# Helix-mediated recognition of a YopX-domain β-surface: variants of a 67-residue minibinder

## The target surface and the starting interface

The target was a YopX protein domain-containing protein from Bacteroidota. The surface covered by the binder is built mostly from β-strands, with loops at its margins. It is mixed in character: aromatic and aliphatic side chains lie among polar and charged ones, and exposed backbone offers further hydrogen-bonding sites. The binder lays two helices across it. Structures and outcomes alike were computed, not measured: each variant was judged by modelling its complex with the target and assessing how favorable the interface looked. Whether any of these designs binds in reality is unknown.

Target sequence: MKTQSVWMSYDLGIKGDYPGLYKWLDTNEAKECGNSVTYFKYKFSSDVMTELINDLQENIEFKNGDRVYAIFKHKNNDGKISTVGKFIIGNRKASPWEGYAPIDEDILDQ

Starting binder sequence: DEEFEKLAKLAIFVRQYMSLMPELVKKNGGKDEEKDEKAFAKAFKEFDKTGDLKKFEKLIEKLAAKQ

In silico complex, binder last:
């Protein structure tokens, strides 16, 4: 029901599930922005970050060392636009649930 | 527009960071990893406040020089 523009950087290893990733990108009508950088409008119901992570993990077989980073702009309740970015796959020091927004906790859906 | 292009450039810088960090972890045994992750977070925050990518550019140059 809601739509969010997302820029996504990915780094899958040589054994990564590229067929799964490419199928997912095609299904979501993603556009290539450069080597391993893509842009798409993601449709979600309540929380874009949680839904995107679950969607990717359900459809792509990620391996140890695979990394995905998502970037998007979020318009706050006061009309200001903030940049939200997070490693959504990989990077053991930034777990999926730790620090949903590296900038501000309340920039999503307020 | 300028904001779209800046976000695309940010994503490209993040991709470069991804490429450099595994090589540095192998080389240094992770010694500088925590510092570099903090610098990454600071560069991101600076971009959000000012739209300025200079800290990311500097971070990438620093990481590339360590290689």
């Amino acid at each position: 029901m809601k739509t969010q523009s997302v820029w996504m950087s990915y780094d899958l290893g040589i054994k990564g599930d590229y067929p799964g990733l490419y199928k997912w990108l095609d299904t979501n009508e993603a556009k290539e922005c450069g080597n391993s950088v893509t842009y798409f409008k993601y449709k979600f119901s309540s929380d874009v970050m949680t839904e995107l992570i679950n969607d990717l993990q359900e459809n792509i077989e990620f391996k140890n060392g695979d990394r995905v980073y998502a970037i998007f702009k979020h318009k706050n309740n006061d009309g200001k636009i903030s940049t939200v970015g997070k490693f959504i796959i990989g990077n053991r020091k930034a777990s999926p649930w730790e620090g949903y927004a590296p900038i501000d906790e309340d920039i999503l859906d307020q | 527009d300028e904001e779209f292009e800046k976000l695309a450039k940010l994503a490209i810088f993040v991709r470069q960071y991804m490429s450099l960090m595994p090589e540095l972890v192998k080389k240094n045994g992770g010694k500088d990893e925590e510092k570099d992750e903090k610098a990454f977070a600071k560069a991101f925050k600076e971009f959000d406040k000012t739209g300025d990518l200079k800290k990311f550019e500097k971070l990438i140059e620093k990481l590339a020089a360590k290689q």

In the starting model, helix 1 of the binder ran across target residues W7, S9, D11, V37, Y69 and I71. F4 and L7 covered W7, L10 sat against I71, and R15 paired with D11. Helix 2 placed F40 on Y69, F44 on the Y69/T83–G85 region, and D48 on S82 and T83. This design was the first reference; each variant below was compared with the reference current at that point.

## Helix 1 at W7 and the S9–D11 edge

The first variant carried a single swap, A8->T, and it came out far ahead in the prediction, so T8 was carried forward. In the reference, binder A8 made only slight contact with target W7. T8 formed a hydrogen bond to W7 and packed against target C33. A plausible reason is that threonine added both a hydroxyl and a little bulk where alanine had offered neither.

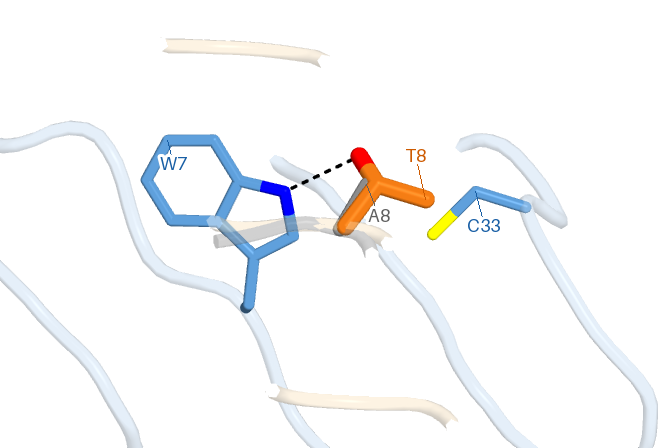
Close-up of A8->T, with the old side chain in gray, the new one in orange, and target residues W7 and C33 in blue. Each close-up shows one of several predicted models, with close polar atoms joined by dashes; the text follows the consensus of the predictions, so the two can differ.

F4->I/R15->I was strongly disfavored by the calculation, and the reference stood. Binder F4 had packed on target W7 and Y39, while R15 had reached S9, Y10, D11, S36 and V37, with a salt bridge to D11 and a hydrogen bond to the backbone of Y10. The variant gave no reliable placement on the target, so its new contacts cannot be read. Isoleucine lacks both the aromatic ring of F4 and the charge of R15, which may have contributed, but the pair does not show which loss mattered more.

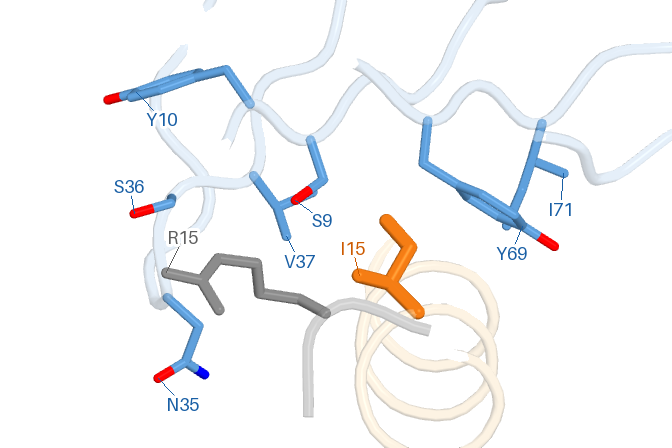
Close-up of the R15->I swap, with target residues S9, Y10, N35, S36, V37, Y69 and I71.

## Helix 2 at its start and over the T83–G85 strand

E37->K/K38->R ranked higher than the reference, and both swaps were kept. Binder E37 had packed on target R92; K37 instead lay loosely near W97 and Q110. Position 38 had no steady target contact before or after. The binder also shifted on the surface: F47 regained packing on T83, while Y17 lost its contacts with R92 and P22 its packing on R67. These gains and losses do not explain the improvement, and the two swaps were not separated.

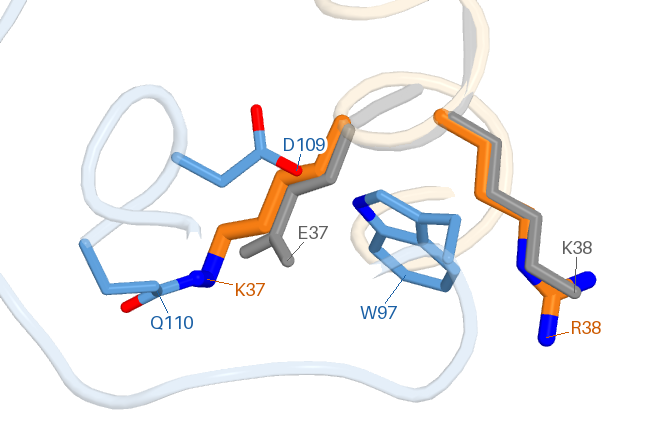
Close-up of E37->K and K38->R, with the old binder laid onto the new pose and target residues W97, D109 and Q110 shown.

M18->H/F44->W was also favored by the calculation, and H18 and W44 joined the reference. Binder F44 had packed on target Y69, T83, V84 and G85. W44 kept the last three, added I71 and D109, and formed a side-chain hydrogen bond to the backbone of T83. At position 18, the backbone hydrogen bond to R67 remained, while packing moved from S9, Y10 and R67 toward Y69, with F87 retained. The larger, partly polar ring of tryptophan probably suited the strand, although the two swaps were tested only together.

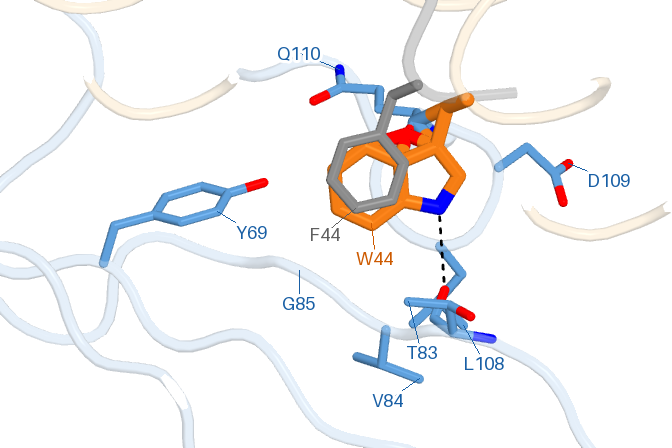
Close-up of F44->W, with target residues Y69, T83, V84, G85, L108, D109 and Q110.

## The end of helix 1 and position 15

P22->D was predicted to be harmless: it ranked about level with the reference and was not carried forward at this stage. Binder P22 had packed on target K93. D22 formed a salt bridge with R67 but also sat near D11, which has the same negative charge, and the backbone hydrogen bond from H18 to R67 was lost. Attraction to one neighbor and repulsion from the other may roughly have cancelled.

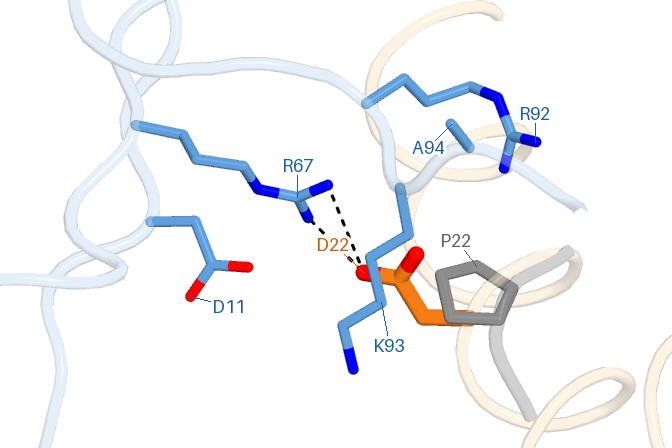
Close-up of P22->D, with target residues D11, R67, R92, K93 and A94.

E3->S/L7->Y/V14->A/R15->Y fell far behind in the prediction, leaving the reference unchanged. The binder side chains replaced had covered a broad stretch of target: E3 formed a salt bridge with K73, L7 packed on W7 and K73, V14 on Y69 and I71, and R15 on S9, D11 and V37 while bonding to the Y10 backbone. The model no longer placed the binder dependably, so no replacement contacts can be described. Nor can the blame be divided among the four swaps from this variant alone.

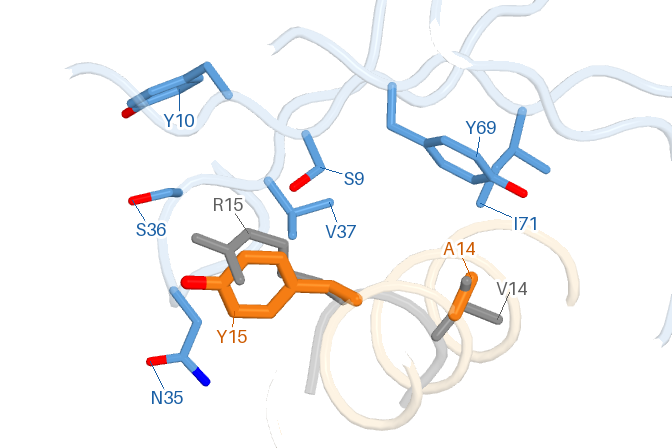
Close-up of R15->Y and V14->A, with target residues S9, Y10, N35, S36, V37, Y69 and I71.

R15->Y was then examined alone, and it too was predicted to be very harmful; R15 stayed. The arginine's packing and its hydrogen bond to the target's Y10 backbone had no dependable counterpart in the variant, whose docking was again unresolved. Tyrosine brings a bulky ring and no positive charge beside D11, a likely mismatch. This single swap was enough to produce a large loss, so the preceding variant says little about its other three positions.

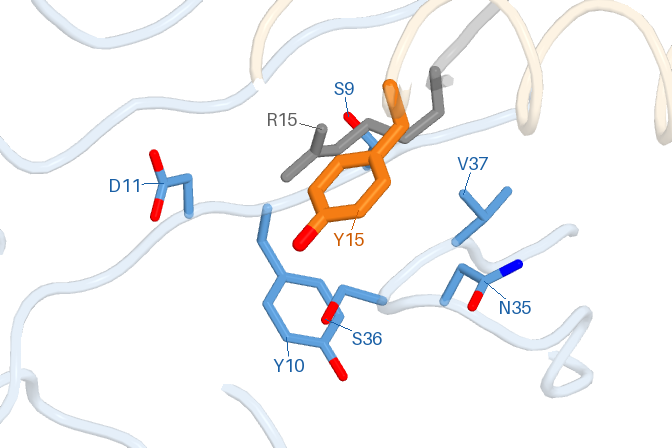
Close-up of R15->Y on its own, with target residues S9, Y10, D11, N35, S36 and V37.

L7->M/R15->H/P22->D/A39->L ranked higher, and all four swaps entered the reference. Binder M7 kept target W7 and K73 and added F72 and T83. H15 packed on S9, S36 and V37 but gave up the arginine's contact with D11 and its bond to the Y10 backbone. D22 again paired with R67 near D11, and L39 made no steady contact. After a shift in pose, Y17 formed a hydrogen bond to the Q110 backbone, K37 packed on Q110 and F40 on L108. Histidine is smaller than tyrosine and can carry some positive charge, which may be why it was tolerated; credit for the gain belongs to the group.

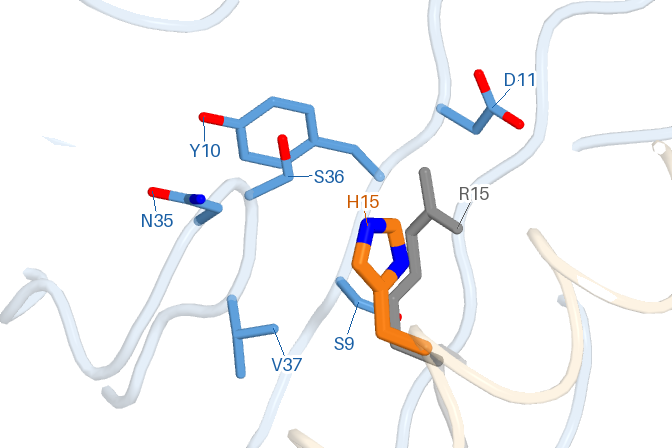
Close-up of R15->H, with target residues S9, Y10, D11, N35, S36 and V37.

## Position 18 and the outer side of helix 2

E3->S/H18->L came out behind in the prediction and was set aside. Binder L18 packed on the same target residues as H18, Y69 and F87, while S3 lost the slight contact E3 had made with K73. H15 gained a hydrogen bond to S9 and F47 packed on T83, but L10 lost I71, and Y17 and K37 lost Q110. Removing a polar ring and a negative charge may have cost something, yet the pair leaves their shares unknown.

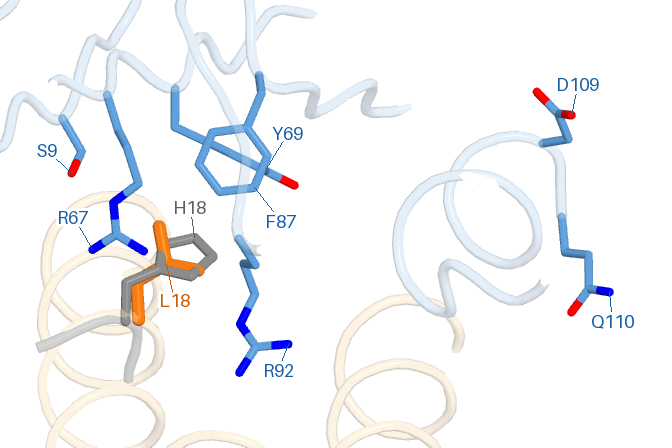
Close-up of H18->L, with target residues S9, R67, Y69, F87, R92, D109 and Q110.

A41->V/K45->G made next to no difference in the ranking, and the reference was retained. Binder V41 packed on target Q110, where A41 had only grazed L108 and Q110. Position 45 had no steady contact in either form. The hydrogen bond from Y17 to the Q110 backbone disappeared, so a little added aliphatic packing may have been offset by a lost polar contact.

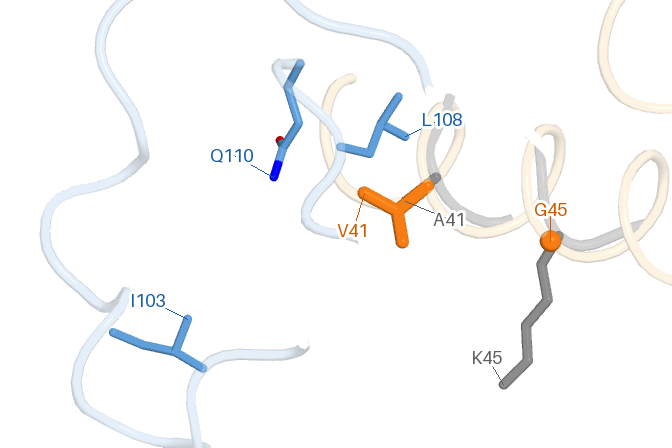
Close-up of A41->V and K45->G, with target residues I103, L108 and Q110.

K42->I was strongly disfavored by the calculation, and K42 stayed. Neither side chain made a steady contact with the target. Even so, the binder's pose moved, and Y17, K37 and F40 all lost their contacts with Q110. The contacts show what accompanied the drop but not why a swap away from the interface should cause it.

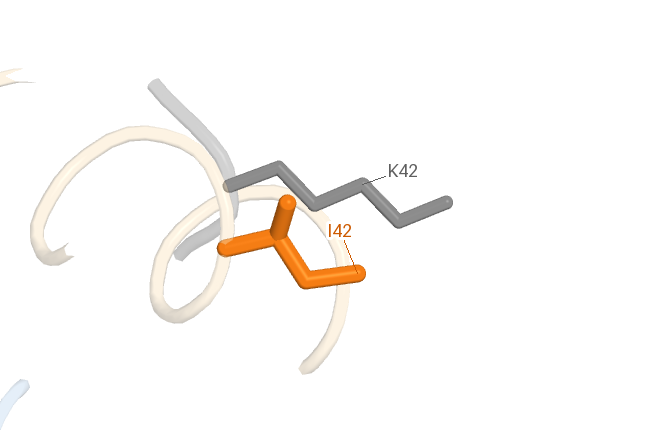
Close-up of K42->I, where no target residue is close enough to be drawn.

## Helix 2 against T83 and the L108–Q110 loop

V14->A/E34->D/R38->G/D48->E ranked lower, so none of the four was adopted. Binder V14 had packed on target Y69 and I71, which A14 met only lightly. E48 kept its bond to the T83 backbone but lost packing on S82 and the second hydrogen bond, to T83 itself. D34 made no steady contact and G38 came only marginally near Q110. Elsewhere, M7 lost F72, and Y17 and K37 lost Q110. Alanine's smaller size fits the thinner packing at position 14, but the overall loss cannot be assigned to one swap.

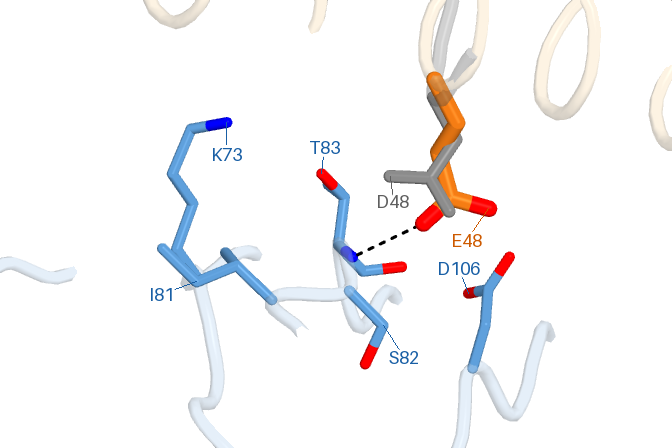
Close-up of D48->E, with target residues K73, I81, S82, T83 and D106.

F40->I was predicted to be very harmful, and F40 was retained. The binder's phenylalanine had packed on target L108 and Q110; isoleucine held no steady contact with either. Y17 and K37 also let go of Q110. The likely reason is that isoleucine lacks the flat aromatic ring that had covered this loop.

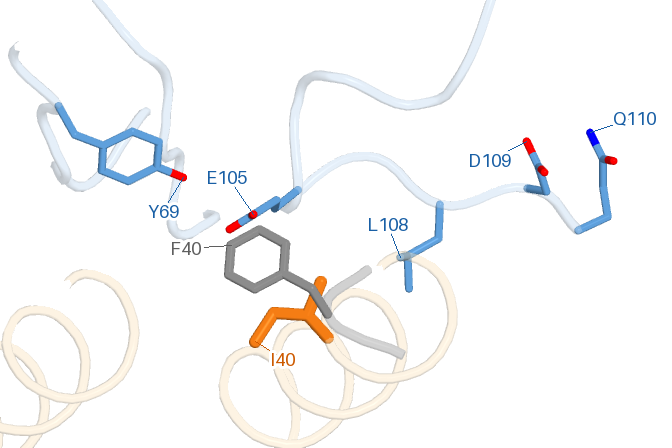
Close-up of F40->I, with target residues Y69, E105, L108, D109 and Q110.

K35->E/W44->V landed far behind the reference and was rejected. Binder W44 had spanned target I71, T83, V84, G85 and L108 and bonded to the T83 backbone; V44 kept only L108. Position 35 had no steady contact either way. M7 lost F72, L10 lost I71, and Y17 lost its bond to Q110. Valine is much smaller and cannot form the side-chain hydrogen bond, a probable contributor, though the charge reversal at position 35 was not tested separately.

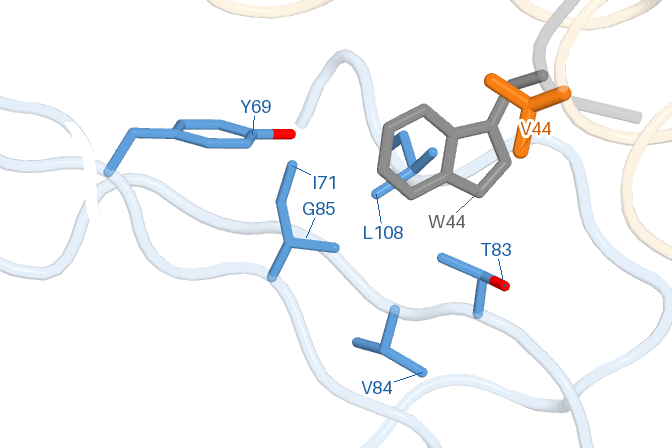
Close-up of W44->V, with target residues Y69, I71, T83, V84, G85 and L108.

## The middle of helix 1, with position 44 revisited

A11->R/W44->L was heavily disfavored by the calculation, and the reference held. Binder A11 had packed on target W7, and W44 had made the broad strand contact described above. The variant had no trustworthy docked arrangement, so the fate of either side chain is unclear. Leucine lacks tryptophan's ring and hydrogen-bonding group, while arginine puts a long charged chain where a small one had fitted; either could have contributed.

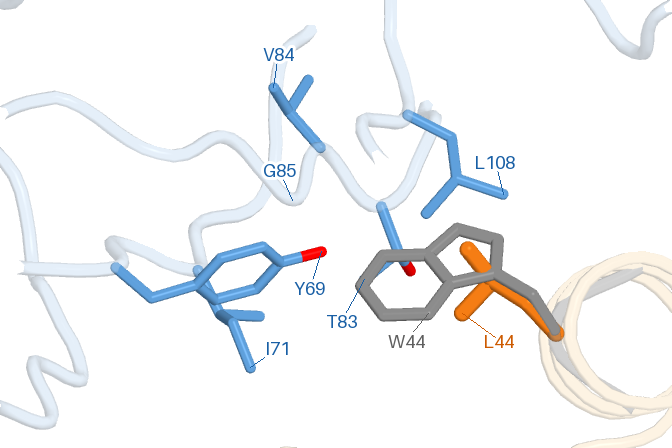
Close-up of W44->L, with the variant laid onto the earlier design's pose and target residues Y69, I71, T83, V84, G85 and L108 shown.

L10->H/R38->K ranked far lower, and neither swap was taken up. Binder L10 had packed on target I71, whereas H10 made only weak contact with I71 and T83. Position 38 stayed clear of the target in both forms. The pose shifted, I12 picked up N35, and M7, Y17 and K37 lost F72 or Q110 contacts. A polar ring is a poorer match than leucine for aliphatic I71, which probably contributed.

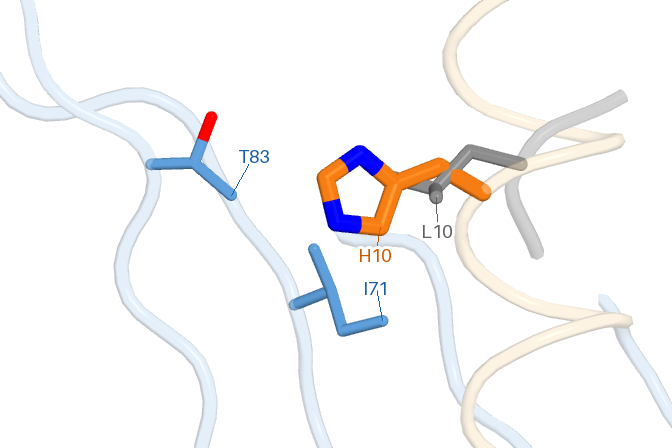
Close-up of L10->H, with target residues I71 and T83.

## The final design

The best design overall was the reference established by L7->M/R15->H/P22->D/A39->L, which also carried A8->T, E37->K/K38->R and M18->H/F44->W. It ranked far higher than the starting design, and its predicted interface was well defined.

Final binder sequence: DEEFEKMTKLAIFVHQYHSLMDELVKKNGGKDEEKDKRLFAKAWKEFDKTGDLKKFEKLIEKLAAKQ

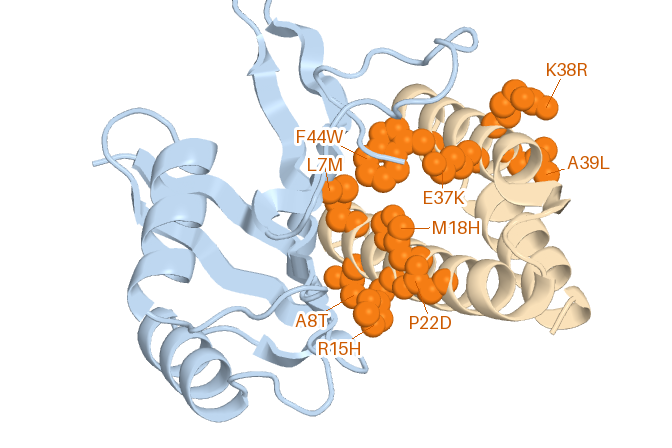
The whole final complex, with the target in pale blue, the binder in pale orange, and side chains that differ from the start as orange spheres.

## What this target wants from a binder

The predictions favored a helix 1 that meets W7 with both nonpolar and polar groups. T8 is the clearest lesson, because it was tested alone: a small side chain with a hydroxyl suited the W7/C33 site. F4 and M7 supplied nonpolar cover nearby, although the evidence for each came from combined swaps. L10 against I71 appeared best kept aliphatic, and V14 best kept larger than alanine, with the same caution.

Beside S9 and V37, position 15 accepted arginine or, within a favorable group, histidine. Tyrosine was clearly disfavored, and isoleucine appeared in a pair that failed. At position 22, aspartate was neutral alone, its pairing with R67 set against nearby D11.

On helix 2, position 40 needed an aromatic ring over L108 and Q110; isoleucine was a poor substitute. Position 44 favored tryptophan across I71 and T83–G85, and both variants that replaced it with a smaller aliphatic side chain fared badly, though each had a companion swap. D48 offered compact hydrogen bonding at T83, and lengthening it to glutamate brought no evident benefit.

The predictions also advise against treating non-contacting positions as free: K42->I was costly without touching the target. Contacts from Y17 and K37 to Q110 were often lost in lower-ranked variants, but Y17's bond also vanished in one that ranked level, so it is a weak guide by itself.